User: The target is the bacterial mannitol-specific phosphotransferase enzyme IIA component: MENIRIGLSSVSKEDAIRMAGQILVDSGYAGVEYIDAMLQREADLSTYIGNGTAIPHGVSEAKKAIIKTGICILQFPDGIDYGDEKVYLMIGIAGVGNEHLLILSNLAEILEDESKVLDLRTTTDIDFVYKQFTNQ

The starting design is a 73-residue minibinder: MTPHQRDVDKKIEVLMRLAMIFGADASPEIQEQMLEYVRRRALGMARNGKDRELFGRFYEELASELRAEWAAR

Here is the predicted structure of the unmutated complex.
Amino acid sequence: MENIRIGLSSVSKEDAIRMAGQILVDSGYAGVEYIDAMLQREADLSTYIGNGTAIPHGVSEAKKAIIKTGICILQFPDGIDYGDEKVYLMIGIAGVGNEHLLILSNLAEILEDESKVLDLRTTTDIDFVYKQFTNQ
Amino acid sequence: MTPHQRDVDKKIEVLMRLAMIFGADASPEIQEQMLEYVRRRALGMARNGKDRELFGRFYEELASELRAEWAAR
């Protein structure tokens, strides 16, 4: 629940990634140095996956900053600029390459579904968001 | 294509983009495991043999492109 923020005001891409990183740190998933690792990863190759969604995470070299695998979810109803795209749903990920397969399998069914993503981008019901990501 | 087939085509594209993004700094072994996951998901959405053949082609085209991109890095 504390890892989910809906109805956020639009900010810059970099500030949104910093917000996601700070939530991962405050929740005990990562050390503070992971925030810069997320920014570095995004600058190397955008984490935009389509359907108004991005999945910022740190470079693999930041493995030691990971305390445990986890995610946070940020919803920007008005969108944030991501180059030529807008992002409305940001999923911040604490995890490294050998854990990315597990993370992929957990998120894919939600994120591949255009209608589920649209619902997540627009809902005002935080319990709905929680239920989608806890596989109820 | 049927509406279902068009929908699956879009889903395979998203799955492949997830694999591209997560696999960018992964070992070749993990990259192939991600592609195998995408392949199973793609074929699992088939309702019949025509779907399986078509969705396999959707997957193979995108996987070939991604493998080439990874090899160029």

How does it sit on the target?

Reply: Two helices form most of the interface. On the binder's first helix, L18, I21 and F22 cover a largely hydrophobic patch that includes target I49, I55 and L104, while K11, V14 and L15 gather around target E112. On the second, M34 and Y37 lie against target L104 and its neighbours, and binder R41 forms a salt bridge with target E112. These structures and all binding effects, however plausible, are computed rather than measured.

User: Does L18H weaken binding?

Reply: Yes, it is predicted to weaken it greatly. Binder L18 rests against target I49, L104 and A108, and with histidine there the binder cannot be placed reliably. A polar ring probably suits these greasy surroundings poorly. The start remains the working design.

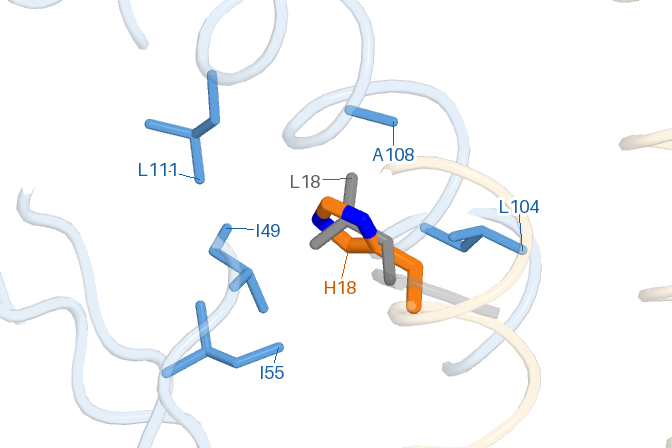
L18H near target I49, L104 and A108, with the old side chain gray, the new one orange and target residues blue. Dashes in these pictures mark polar contacts in a single prediction; the text follows the consensus of the predictions, so the two can differ.

User: Is it correct to say that K10V/R17K/L18R/F22L outperforms the working design?

Reply: No, it is predicted to underperform badly and is dropped. Binder K10 only grazes target E114 and R17 leans on target I49, while L18 and F22 fill the hydrophobic patch. The variant has no dependable binding position. Burying a charge at 18 is a plausible cause, but this trial cannot separate the four changes.

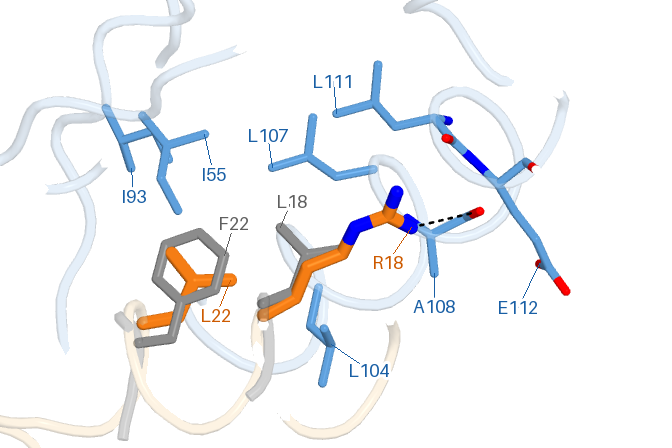
F22L and L18R with target I55, I93, L104 and A108.

User: In what direction, if any, would F22Q move binding?

Reply: Downward, in the prediction. Binder F22 touches target I55, H57, I93, H100, I103 and L104. Glutamine keeps the backbone hydrogen bond to target H100 but packs only against I55, suggesting that a polar amide cannot replace the hydrophobic filling. F22 stays.

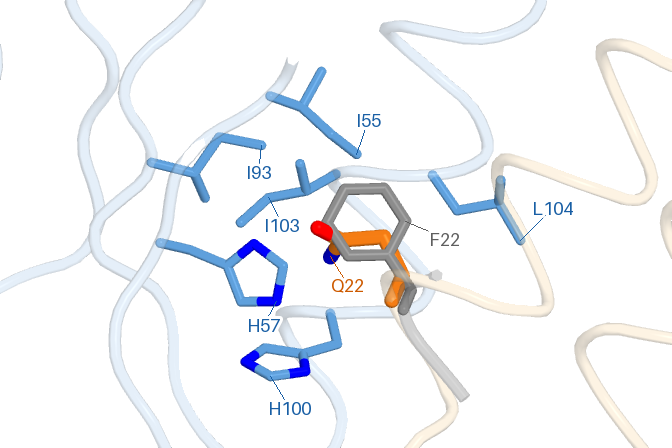
F22Q among target I55, H57, I93, H100, I103 and L104.

User: Would I21T make the binder better?

Reply: Probably not; predicted binding looks unchanged. Threonine gives up target I49 but retains target T47 and I55, along with the backbone hydrogen bond to target R41. Like isoleucine it branches at the beta carbon, which may preserve enough of the fit. The working design keeps I21.

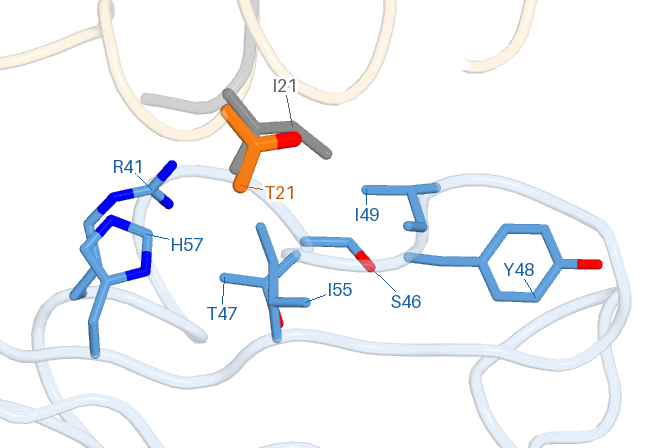
I21T beside target R41, T47, I49 and I55.

User: Is R73K expected to enhance or reduce affinity?

Reply: It is expected to do neither. At the binder's tail, neither arginine nor lysine holds a lasting target contact here, and the positive charge is conserved. The change is not carried forward.

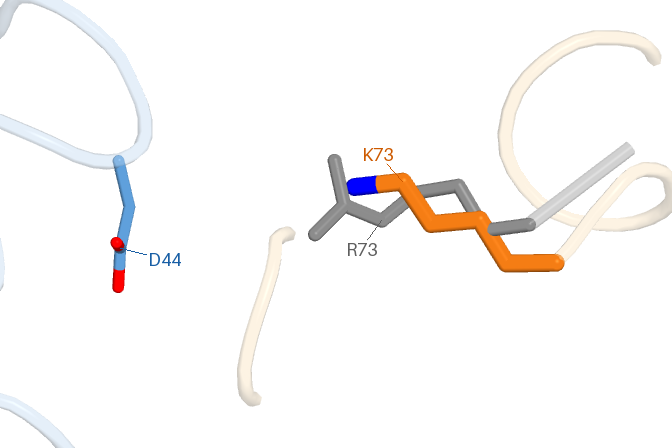
R73K with target D44.

User: Does V14G weaken binding?

Reply: Yes, according to the prediction. Glycine loses valine's contact with target E112. Binder K11 and L15 also let go of that glutamate, and binder F22 loses target L104. Removing a side chain and making the helix more flexible may loosen the whole face, so V14 stays.

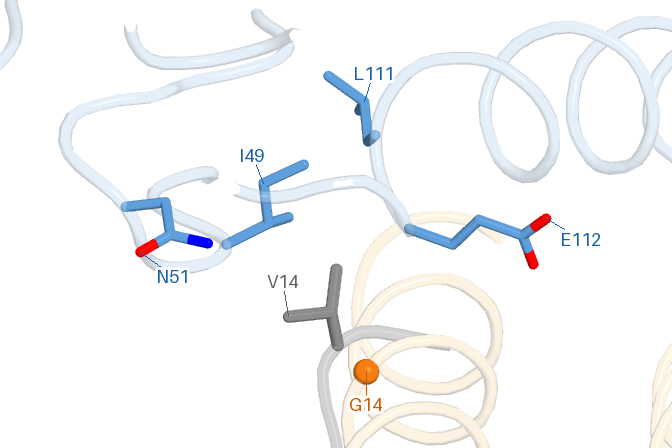
V14G near target I49, N51, L111 and E112.

User: Would it be correct to say that R17K/F22V/D25P/R41V binds better than the working design?

Reply: No, it is predicted to do far worse and is discarded. The original residues supply packing on target I49, the filling beside target H100, a hydrogen bond to the backbone of target S60 and the salt bridge to target E112. No trustworthy arrangement emerges with all four replaced, and no single change can be blamed.

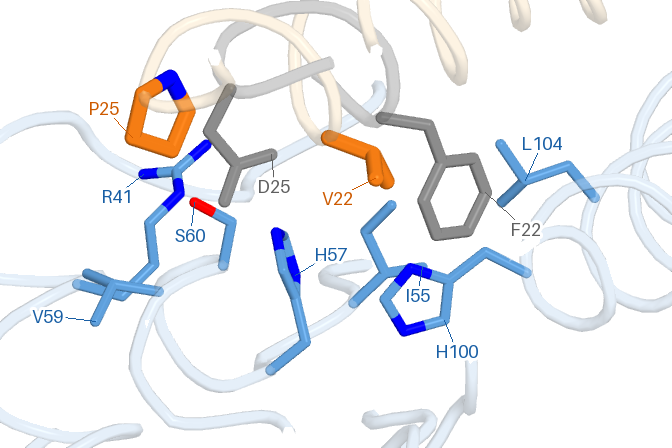
F22V and D25P with target I55, H57, S60 and H100.

User: Which way, if any, would L15F move binding?

Reply: Upward, by prediction, so it enters the working design. Phenylalanine touches target A108 and E112, just as leucine does. The gains lie elsewhere: binder V14 reaches target L111, binder F22 reaches target L107, and binder D25 adds a backbone hydrogen bond to target S60. The larger ring may subtly reseat the helix.

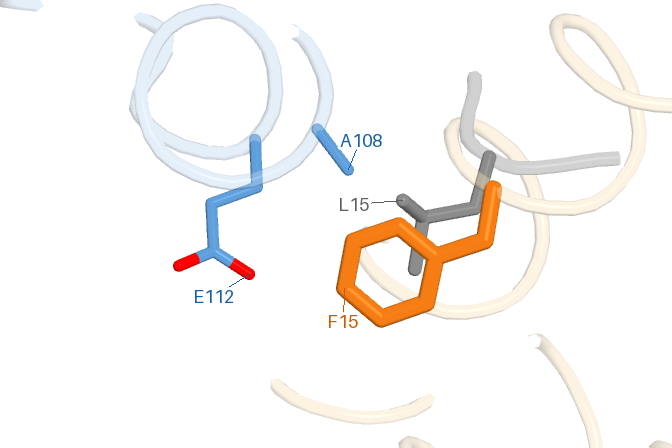
L15F against target A108 and E112.

User: Would R73N improve the binder?

Reply: Probably not; its predicted binding is worse. In the current working design, binder R73 forms a salt bridge with target D44, whereas the shorter, neutral asparagine finds no stable partner. Since lysine is tolerated in the earlier trial, positive charge may be what counts. R73 stays.

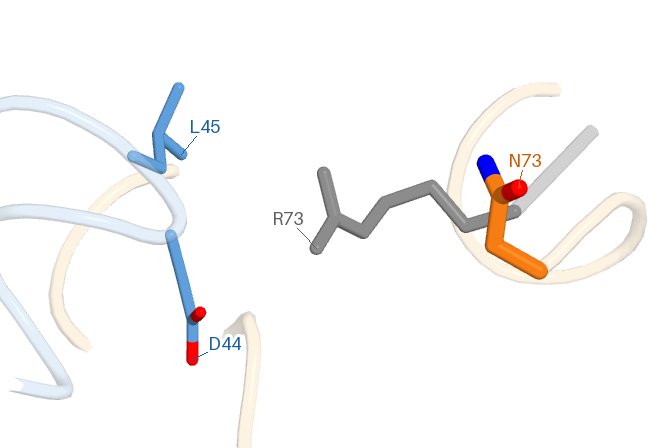
R73N near target D44 and L45.

User: Is A19W expected to be affinity-enhancing or affinity-reducing?

Reply: It is expected to be strongly reducing. Alanine just brushes target L104, while tryptophan packs against it. However, binder L18 loses that same leucine, F15 loses target E112 and F22 loses target L107. New salt bridges from binder K11 and R41 to target E112 and E109 do not compensate. The bulky ring probably displaces its neighbours, and A19 is retained.

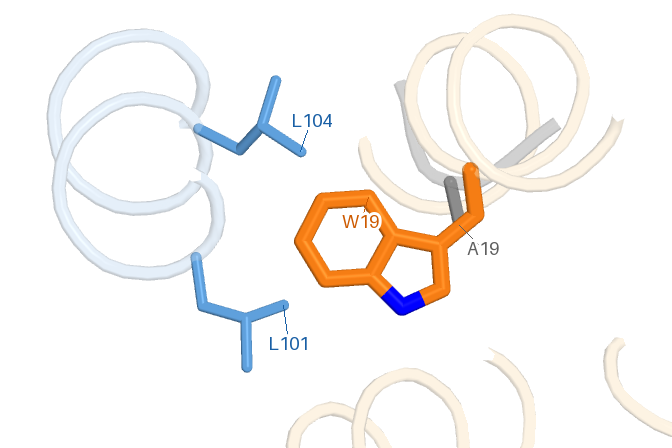
A19W beside target L101 and L104.

User: Does I21L weaken binding?

Reply: Yes, modelled binding falls, and the change is left out. Leucine keeps isoleucine's contacts and adds a backbone hydrogen bond to target H57, although binder I30 loses target G97. The contacts do not clearly explain the drop. Given that threonine is tolerated, this position may prefer beta branching, which leucine lacks.

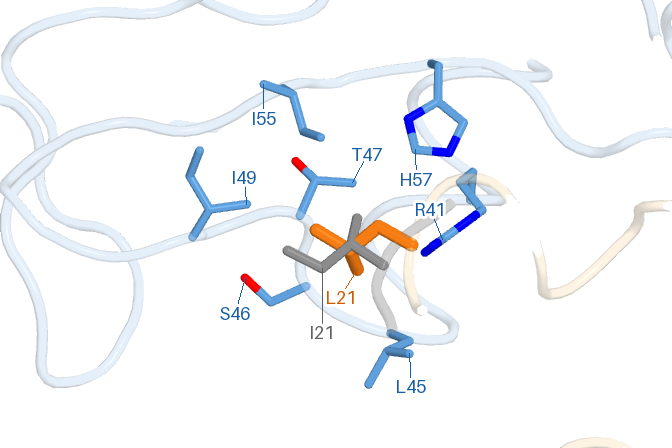
I21L with target R41, T47, I49, I55 and H57.

User: Is it correct that F22L alone outperforms the working design?

Reply: Correct; it is predicted to bind better and is carried forward. Leucine holds target I55, H100, I103 and L104 and makes a backbone hydrogen bond to H100, while giving up H57, I93 and L107. Binder L18 picks up target L107, and binder D25 loses its backbone bond to target S60. A compact hydrophobic residue may settle more comfortably here despite its shorter reach.

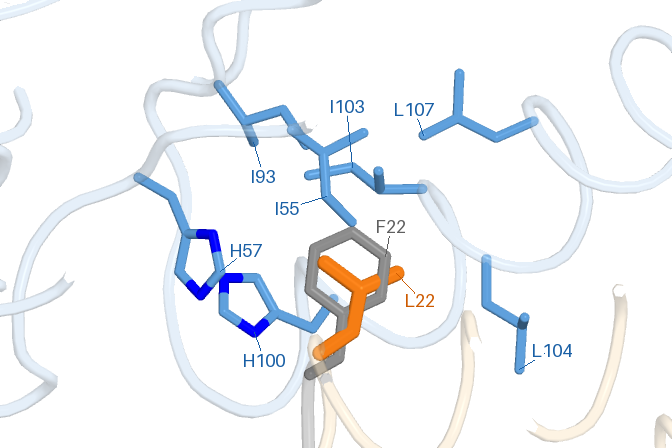
F22L among target I55, H100, I103, L104 and L107.

User: In what direction would L18F shift binding, if at all?

Reply: Sharply downward, as modelled. The ring keeps leucine's partners and adds target I55 and L111. Around it, binder V14 shifts from target L111 to E112, Y37 loses target A108, and binder R41 switches its salt bridge from target E112 to E109, leaving E112 to pair with binder K11. A rigid ring may force the helices into a poorer fit. L18 stays.

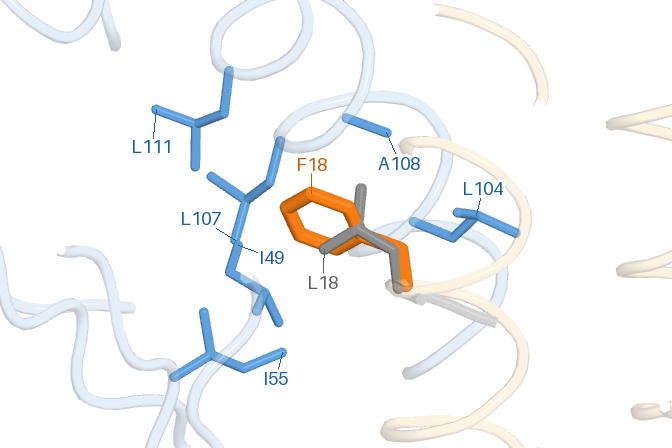
L18F with target I49, I55, L104, L107, A108 and L111.

User: Would I21V make the binder better?

Reply: Probably, yes; predicted binding improves, and V21 joins the working design. Valine preserves the packing on target T47, I49 and I55 and the backbone hydrogen bond to target R41, so contacts alone do not explain the gain. A small, nonpolar, beta-branched residue may simply fit most easily.

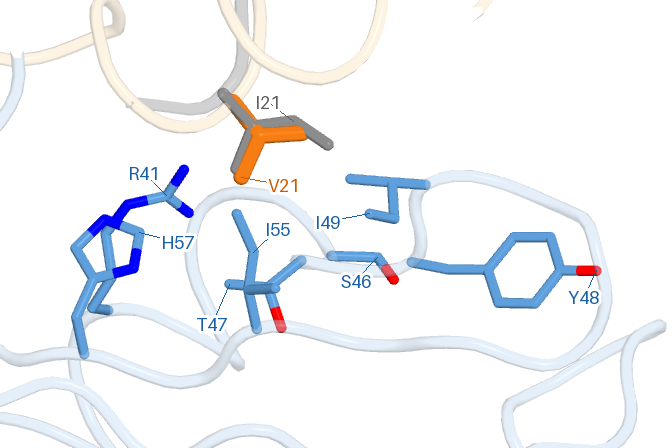
I21V beside target R41, T47, I49 and I55.

User: Should L18M be expected to raise or lower affinity?

Reply: It is expected to lower it, so the working design is unchanged. Methionine adds target L111 to leucine's contacts, but binder V14 loses that residue. Binder R17 also loses a hydrogen bond to the backbone of target I49, and L22 loses target I103. The longer chain seems to gain its reach at its neighbours' expense.

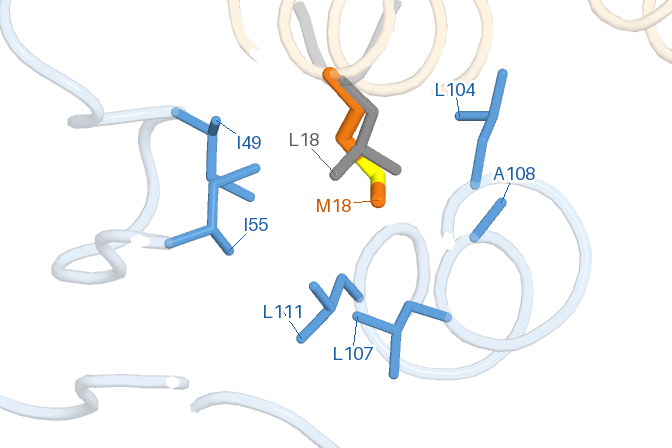
L18M near target I49, L104, L107, A108 and L111.

User: Does F15L/L18M/M20G/Y37F weaken binding?

Reply: No, it is predicted to strengthen it, and this becomes the working design. Binder L15 still touches target A108 and E112, M18 adds target L111, and position 20 has no consistent contact before or after. F37, lacking tyrosine's hydroxyl, keeps target L104, S105 and A108. The losses seen with L18M alone recur, but binder K11, V14 and R41 gain packing on target D113, E112 and E109, respectively. Methionine's effect apparently depends on its company, and no one change can take the credit.

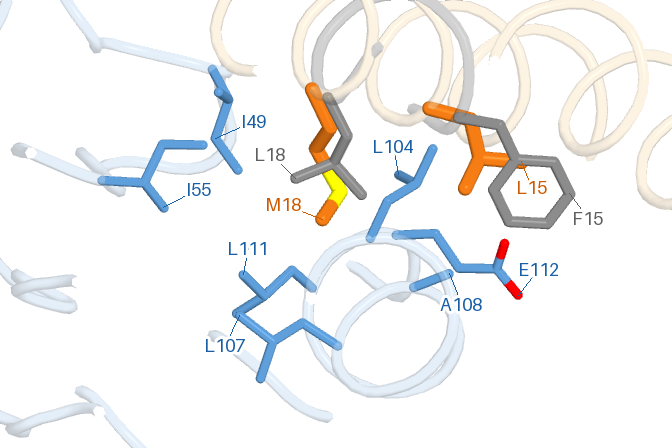
L18M and F15L with target I49, L104, A108, L111 and E112.

User: Is it correct to say that V14R/M18Q/V21M/A24I beats the working design?

Reply: No, predicted binding is much weaker, and the set is rejected. Binder R14 gains a hydrogen bond to the backbone of target E112 and a salt bridge with target E114, but K10 loses its own bridge there and K11 loses target D113. Q18 keeps only target L104 and L111, M21 trades target T47 and I55 for L45, and I24 hardly reaches the target. Poorer hydrophobic packing is a likely cause, though the changes are not tested separately.

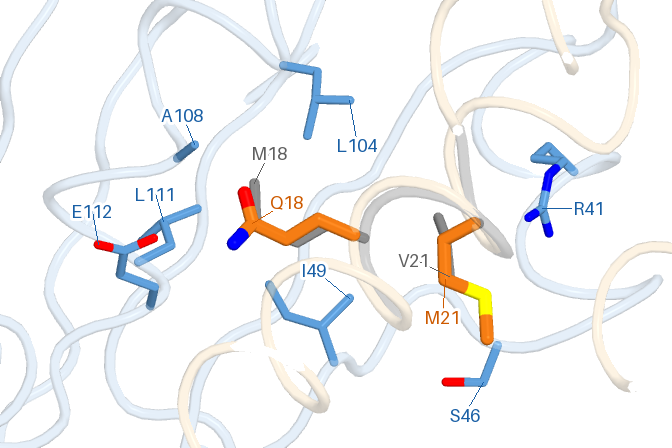
V21M and M18Q with target R41, I49, L104 and L111.

User: Which design comes out best overall?

Reply: The one carrying L18M/M20G/I21V/F22L/Y37F relative to the start. It is predicted to bind far better than the starting design, with a confidently modelled interface.

Its sequence is: MTPHQRDVDKKIEVLMRMAGVLGADASPEIQEQMLEFVRRRALGMARNGKDRELFGRFYEELASELRAEWAAR

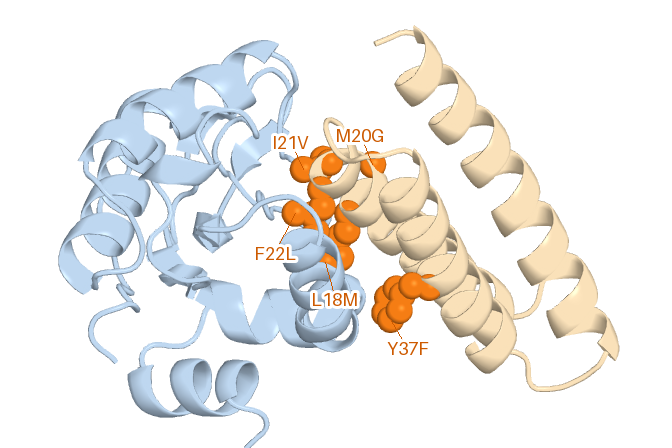
The whole final complex, with the target pale blue, the binder pale orange and side chains that differ from the start as orange spheres.

User: What does this target want from a binder?

Reply: The predictions favor a closely fitted hydrophobic face, with binder positions 18, 21 and 22 covering target I49, I55, H100 and L104. Position 18 suits leucine, or methionine alongside L15, G20 and F37. Position 21 does best with small, beta-branched valine, and 22 with leucine. Around them, the favored designs keep valine at 14, a hydrophobic residue at 15, alanine at 19 and an aromatic ring at 37. At the edges, positively charged binder K10, R41 and R73 pair with target E114, E112 and D44.

The predictions argue against polar residues at 18 or 22, large rings at 18 or 19, leucine at 21, glycine at 14 and loss of the charge at 73. Touching more of the target does not by itself improve predicted binding, so each side chain should also be judged by what happens to its neighbours.